Q: The target is a nucleotidyltransferase family protein from Verrucomicrobiales. The site is mostly beta strand, with greasy side chains lying among arginines, histidines and exposed backbone. How does a helical minibinder cover the greasy parts while satisfying the polar ones?

Target sequence: MILSQELIHIVNAMANEGIAYAVCGGFAVGLHGYPRMTFDLDLLIQESDVGRFAAAVRPLGFDVVAGTFAFRRGTPQETRFWRVSKHDGPDHLVLDALLVTPVFEKVWQTRQRMEFDGHEVWVVSRDGLAIMKTLSGRAKDLADLKNLGILPGDEEQPEPV

Starting binder: QSKKEKLREIAIILIEQLRRLLEEMKSEMSPEIREDYIGVDSFSTFDKRFFNVDLESMSISELRKLAFSLIDILKILIEILEDFKEMQQ

Predicted complex (target, then binder):
């Protein structure tokens, strides 16, 4: 499995079914110019679309449903997601559908289009990523925030053209 | 010995770990709290998917899918229980 090709297949399926989404998580950090090794795909979707999302990705091989889960319930850091995986011989790929909750409404409203490998991809904005990673508070998330130029202490330098 | 037998042994170990983890969660969390962290329709499928399975009849492909599913769910449940215990402080 090639992660970028799997994403393109998912994105095309979302477009074909008219399901709104935004790429988030580690792949989105890469799309914003700071690629790092990432093994999972994360998309932000509306909770009401979970059924349609599941049906749209099943023909792509995402047919091993883990279920719906939450972290940090009752706090501003609460995350709800639906997880499914794809198996292709020895290969295994996790796909998380993070659900738009009130705390993620601004992340949702600021999602933006990008071109990736000749395809239109919707992705959370830099500010949206900052909100999501600040709420998670993990060490790798802090590094991502510094690379994106969002945290103080690391000066943002203009990239040469 | 065989790849299939090794996968079956791994699945047995992972199922036992899931059973132990669920028992710990039951001792730490009320049913209502568990349902907030784990969707009701997700939790209700565990018996059929993991505890009431015939491992001897499964193919290598089915056993591999089962093992990966167990690993994914175990990771999630471990994080949930740790998250819950941290919030109790």

A: The starting binder lays its fourth helix across the strands, while its second and third helices and the loop between them hydrogen-bond to the target's backbone. All structures and binding effects here come from computation, not measurement. Each design is made from, and compared with, the best so far, called the incumbent.

Q: What happens with F to V at position 68 and M to L at position 87? The binder's F68 rests on target H87 and H92, and its M87 on target R72 and T75.

A: The predicted effect is neutral, and the incumbent stays. Both new side chains keep those partners. Binder D72 trades its hydrogen bond to target H92 for a salt bridge with R83, binder E86 pairs with target R72, and binder I76 leaves target F81. Gains and losses may cancel.

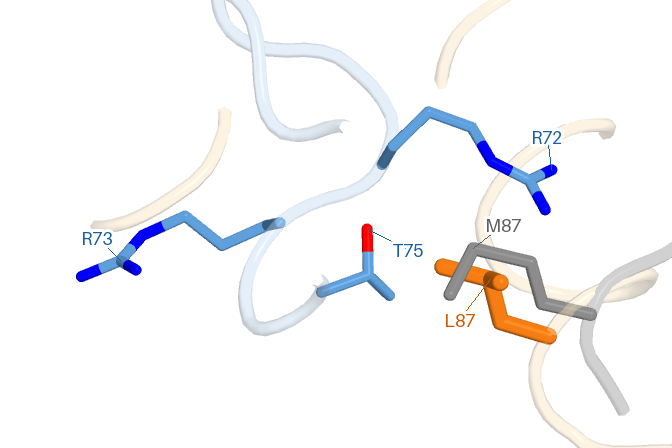
M to L at position 87 is shown by target R72, R73 and T75, with the old side chain gray, the new one orange and the target blue. Here and below, any dashes link polar atoms that lie close in one sampled model; a bond that most other predictions lack is treated as absent in the text.

Q: And at the same contacts, F to L at position 68 with M to R at position 87?

A: This design is expected to reduce affinity. It has no reliable bound pose. An arginine beside target R72 could be repelled, but the leucine may also contribute.

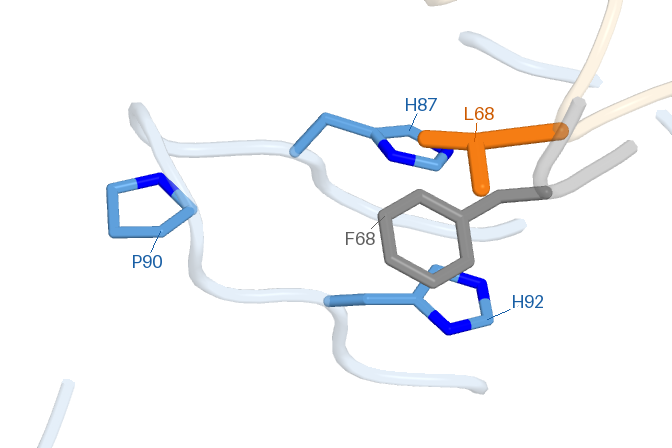
F to L at position 68 is shown with target H87, P90 and H92.

Q: Binder I76 touches target F69, F81 and R83, while binder E79 touches target F71 and pairs with R138. What about I to Y at position 76 and E to W at position 79?

A: The pair is predicted to weaken binding. The model cannot place the binder with confidence, perhaps because two large rings crowd the target's phenylalanines.

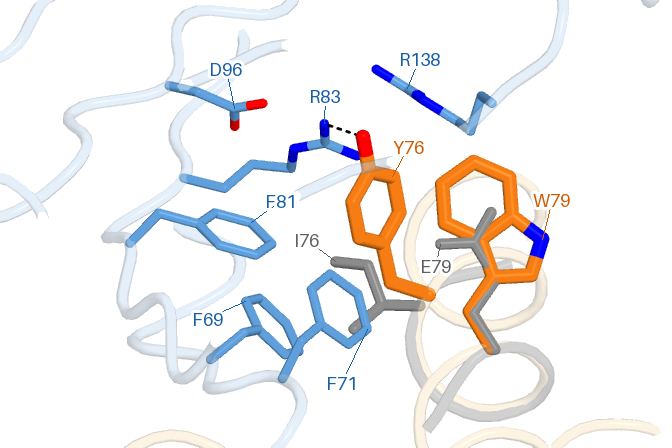
I to Y at position 76 and E to W at position 79 appear with target F69, F71, F81, R83, D96 and R138.

Q: What of S to Q at position 42 with I to E at position 76? Binder S42 lies against target G67 and hydrogen-bonds to the backbone of T68, and binder I76 sits in that aromatic patch.

A: This binder is less likely to bind, by the model, and its pose is uncertain. Burying a carboxylate among phenylalanines is costly, and glutamine may be too long for the serine's place; either could be responsible.

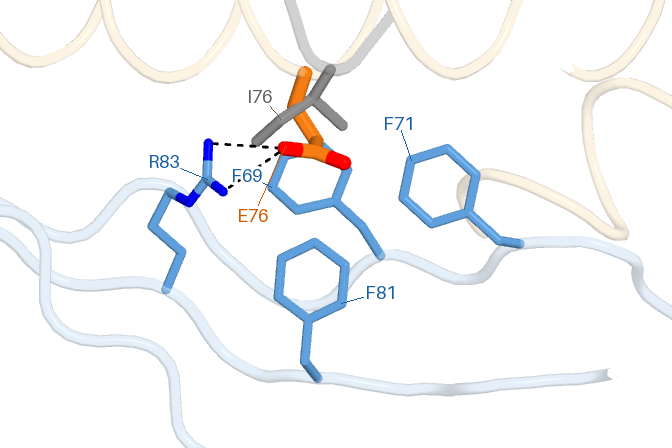
I to E at position 76 is shown with target F69, F71, F81 and R83.

Q: Binder D36 forms a salt bridge with target R73, and binder I38, in the loop, touches target F69. How do D to Y at position 36 and I to M at position 38 fare?

A: Predicted affinity hardly moves, so neither is kept. The tyrosine meets target A70 and R73 and hydrogen-bonds to E78, while the methionine only grazes T68 and F69. The new contacts may just repay the lost salt bridge and looser loop packing.

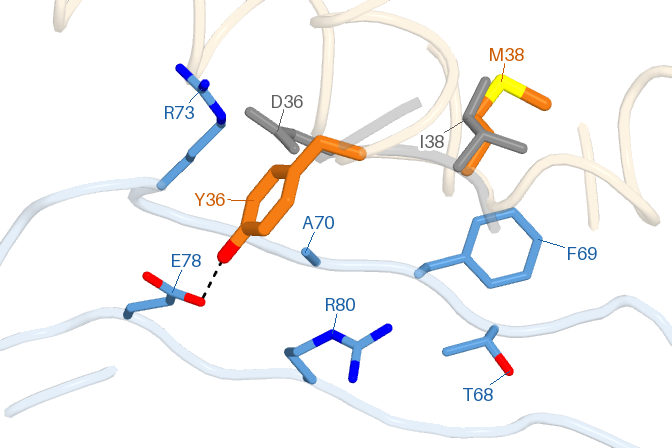
D to Y at position 36 and I to M at position 38 appear with target T68, F69, A70, R73, E78 and R80.

Q: What does D to Q at position 72 do? The aspartate hydrogen-bonds to target H92.

A: It is expected to enhance affinity, and this design becomes the incumbent. The glutamine hydrogen-bonds to target R83 instead, and binder F68 gains contact with target S85. A longer, neutral side chain may bond across the sheet while costing less to strip of water.

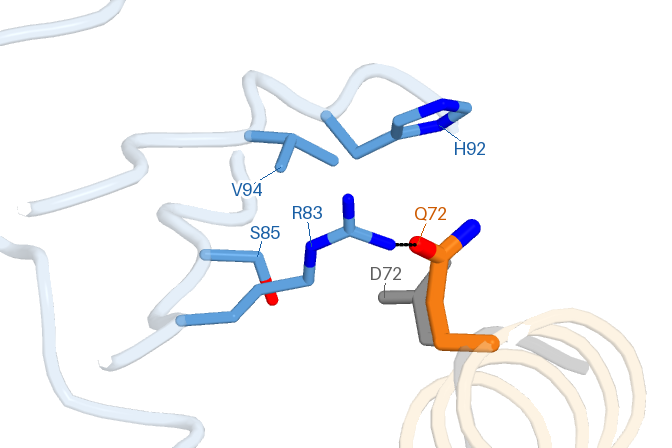
D to Q at position 72 is shown with target R83, S85, H92 and V94.

Q: In this incumbent, I73 brushes target A66 and F69, and L77 rests on target F69. What about I to F at position 73 and L to M at position 77?

A: The predicted effect is negative. The new ring reaches target F69, but the methionine makes no lasting contact, so one contact may come at the expense of a better one.

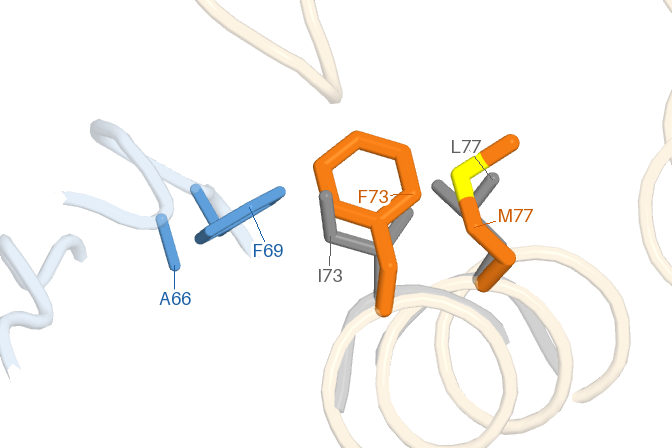
I to F at position 73 and L to M at position 77 appear with target A66 and F69.

Q: And Q to N at position 72, where the glutamine bonds to target R83?

A: That replacement is predicted to weaken binding. The hydrogen bond survives, but binder I76 loses target F81. The shorter amide may slightly alter how the helix sits.

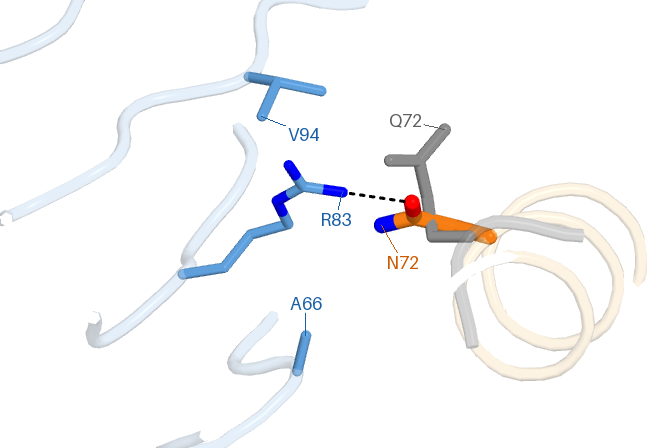
Q to N at position 72 is shown with target A66, R83 and V94.

Q: Binder R64 only skims target G89, and binder E86 has no stable partner. What comes of R to A at position 64 and E to D at position 86?

A: Affinity is expected to fall. Neither new residue holds on to the target, and the contacts do not explain the loss.

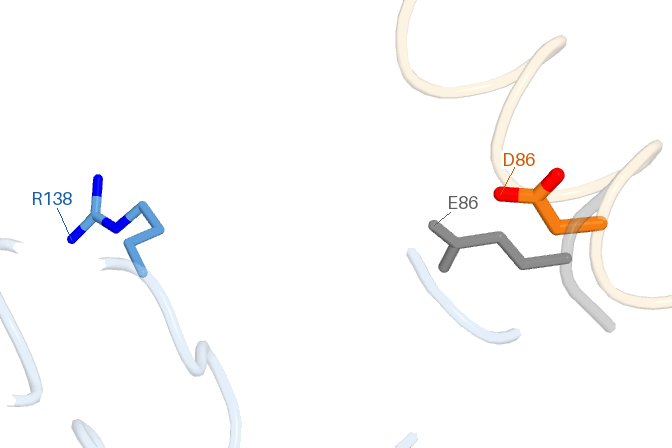
E to D at position 86 is shown with target R138.

Q: What about I to Y at position 80? The isoleucine sits against target F69 and F71.

A: The predicted effect is strongly negative. No dependable pose emerges, suggesting that a bulky ring with a hydroxyl fits poorly against these phenylalanines.

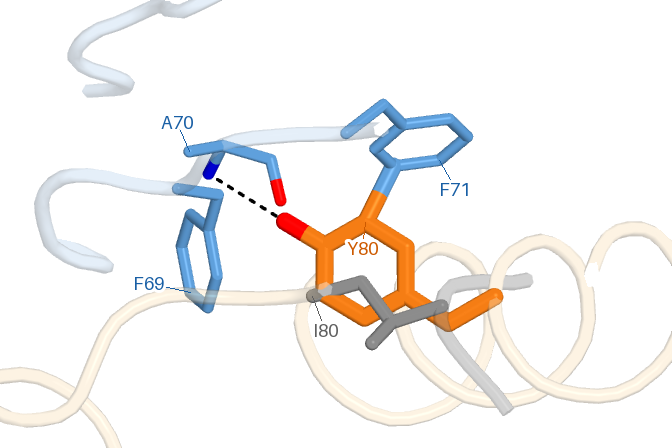
I to Y at position 80 is shown with target F69, A70 and F71.

Q: Binder F68 now covers target S85, H87, H92 and V94. How does F to I at position 68 fare?

A: The design is far less likely to bind, by the model, and cannot be placed reliably. A flat ring may cover this surface better, although valine was tolerated in an earlier pair, so shape alone is an incomplete explanation.

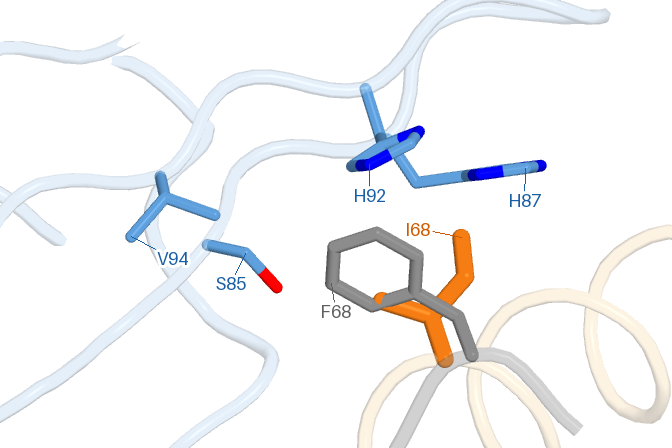
F to I at position 68 is shown with target S85, H87, H92 and V94.

Q: What about S to T at position 42 and S to D at position 61? Binder S42 meets target G67 and the T68 backbone, while binder S61 has no regular contact.

A: Together they are predicted to strengthen binding, and both pass into the new incumbent. Threonine keeps the serine's contacts and adds target F69, plausibly through its methyl group. The aspartate just grazes target G89. Their contributions cannot be separated.

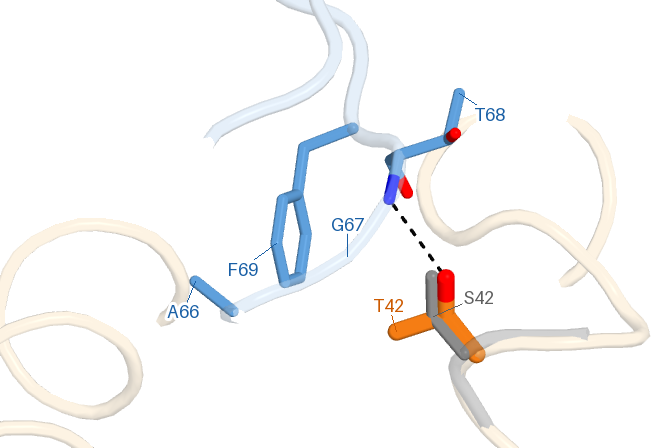
S to T at position 42 is shown with target A66, G67, T68 and F69, the old binder overlaid on the new pose.

Q: And S to G at position 69 with I to T at position 78? Binder S69 lightly touches target V64 and V65, and binder I78 makes no consistent contact.

A: The model expects reduced affinity. Neither new residue engages the target. Both are modest or poor helix formers, so the fourth helix may be less stable.

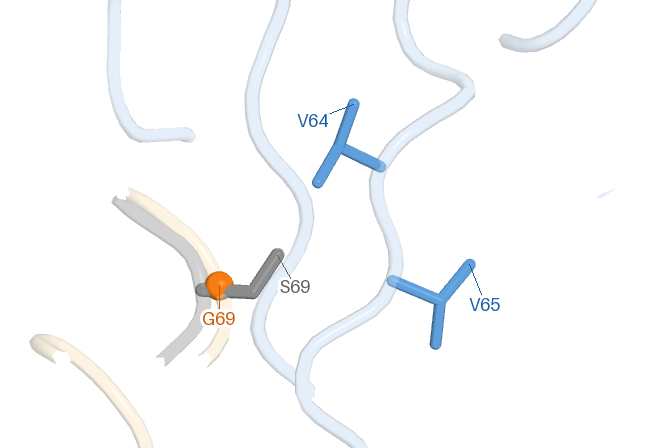
S to G at position 69 is shown with target V64 and V65.

Q: Binder D36 pairs with target R73, and binder I80 contacts target F69 and F71. What follows from D to N at position 36 and I to V at position 80?

A: Binding is predicted to weaken. Asparagine still touches target R73 but forms no salt bridge, and valine reaches only F71. Either loss could matter, and a new contact between binder D83 and target F71 apparently does not compensate.

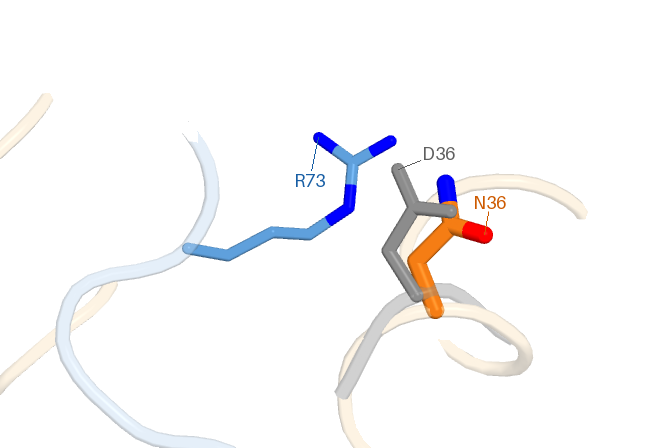
D to N at position 36 is shown with target R73.

Q: What about K to I at position 65 and E to A at position 79? The lysine lies on target V64 and H87, and the glutamate now touches only target F71.

A: The predicted effect is positive, making this the incumbent. Both new residues keep those partners; binder D83 gains target F71, while binder F68 loses target V94. Removing charges from largely nonpolar contacts probably helps, though neither replacement is tested alone.

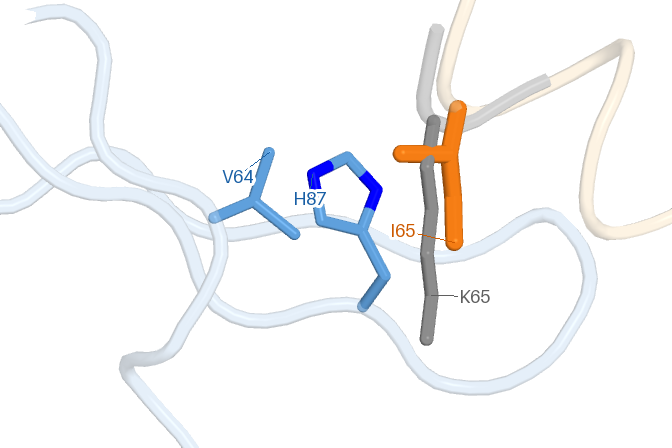
K to I at position 65 is shown with target V64 and H87.

Q: On this background, what of Q to N at position 72 with E to A at position 82? Binder Q72 bonds to target R83, and binder E82 has no fixed partner.

A: Expected affinity is about unchanged, and the incumbent stands. Asparagine keeps the bond, and alanine stays clear of the target. The alanine or the changed background may offset the cost seen earlier with asparagine.

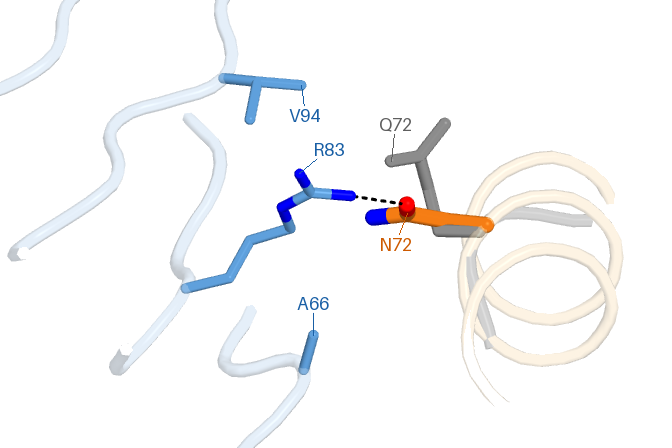
Q to N at position 72 is shown with target A66, R83 and V94.

Q: Binder T42 touches target G67 and F69 and bonds to the T68 backbone. What does T to L at position 42 do?

A: It is expected to reduce affinity. Leucine keeps target F69 but loses G67 and the hydrogen bond, even as binder R64 gains target P90. A small side chain with a hydroxyl seems to suit this strand edge.

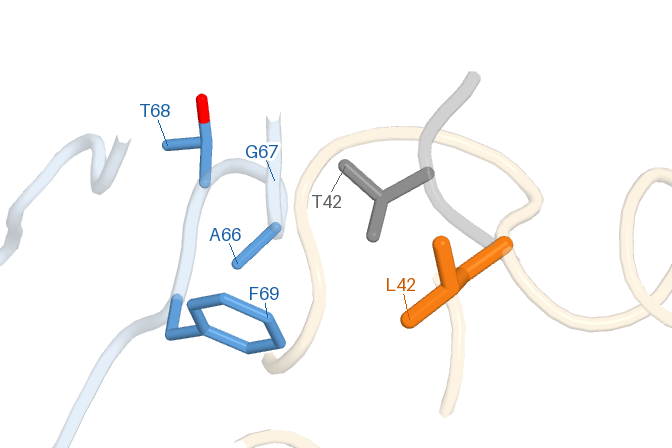
T to L at position 42 is shown with target A66, G67, T68 and F69.

Q: And F to I at position 68 in this incumbent, where the ring touches target S85, H87 and H92?

A: This binder is less likely to bind, by the model. Isoleucine keeps both histidines but loses S85. Binder Q72 switches its bond from target R83 to S85, and binder R64 meets target P90. The ring may help hold the neighbouring contacts in place.

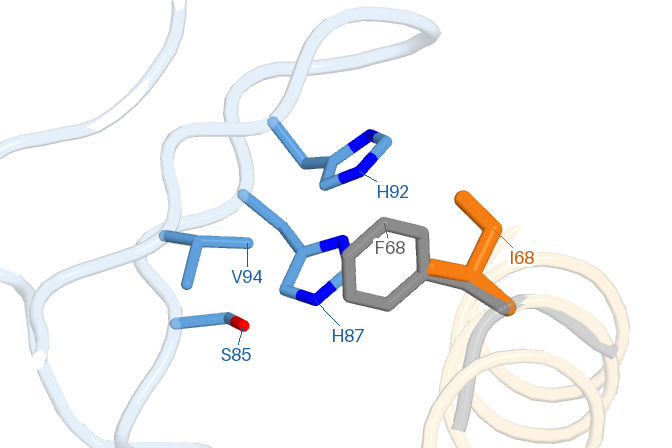
F to I at position 68 is shown with target S85, H87, H92 and V94.

Q: Which design is best overall?

A: The one combining D to Q at position 72, S to T at position 42, S to D at position 61, K to I at position 65 and E to A at position 79. It is predicted to bind far more strongly than the start, with a confidently modelled interface.

Final binder: QSKKEKLREIAIILIEQLRRLLEEMKSEMSPEIREDYIGVDTFSTFDKRFFNVDLESMSIDELRILAFSLIQILKILIAILEDFKEMQQ

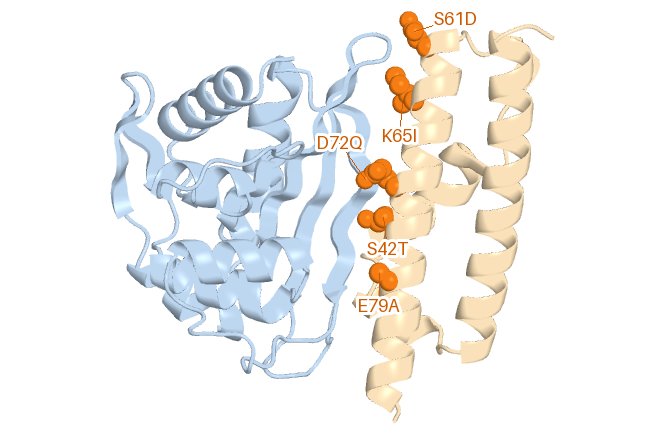
The final complex shows the target in pale blue and the binder in pale orange, with side chains that differ from the start as orange spheres.

Q: What does this target want from a binder?

A: The predictions favor aliphatic side chains over target F69, F71 and F81, supplied by binder I38, I76, L77, A79 and I80. Further along the sheet they favor binder F68 against the target's histidines, Q72 bonding to target R83 and, on paired evidence, a nonpolar residue at binder position 65.

The target's exposed backbone takes hydrogen bonds from binder Y37, G39, R49 and position 42, where a small hydroxyl-bearing residue is preferred. At the rim, binder D36 pairs with target R73, and binder D83 and E86 with target R72.

The predictions argue against tyrosine at binder position 80, isoleucine at 68 and leucine at 42. Less certainly, since these come in pairs, they discourage bulky rings at 76 and 79, a charge at 76, arginine at 87 and helix-weakening replacements in the fourth helix.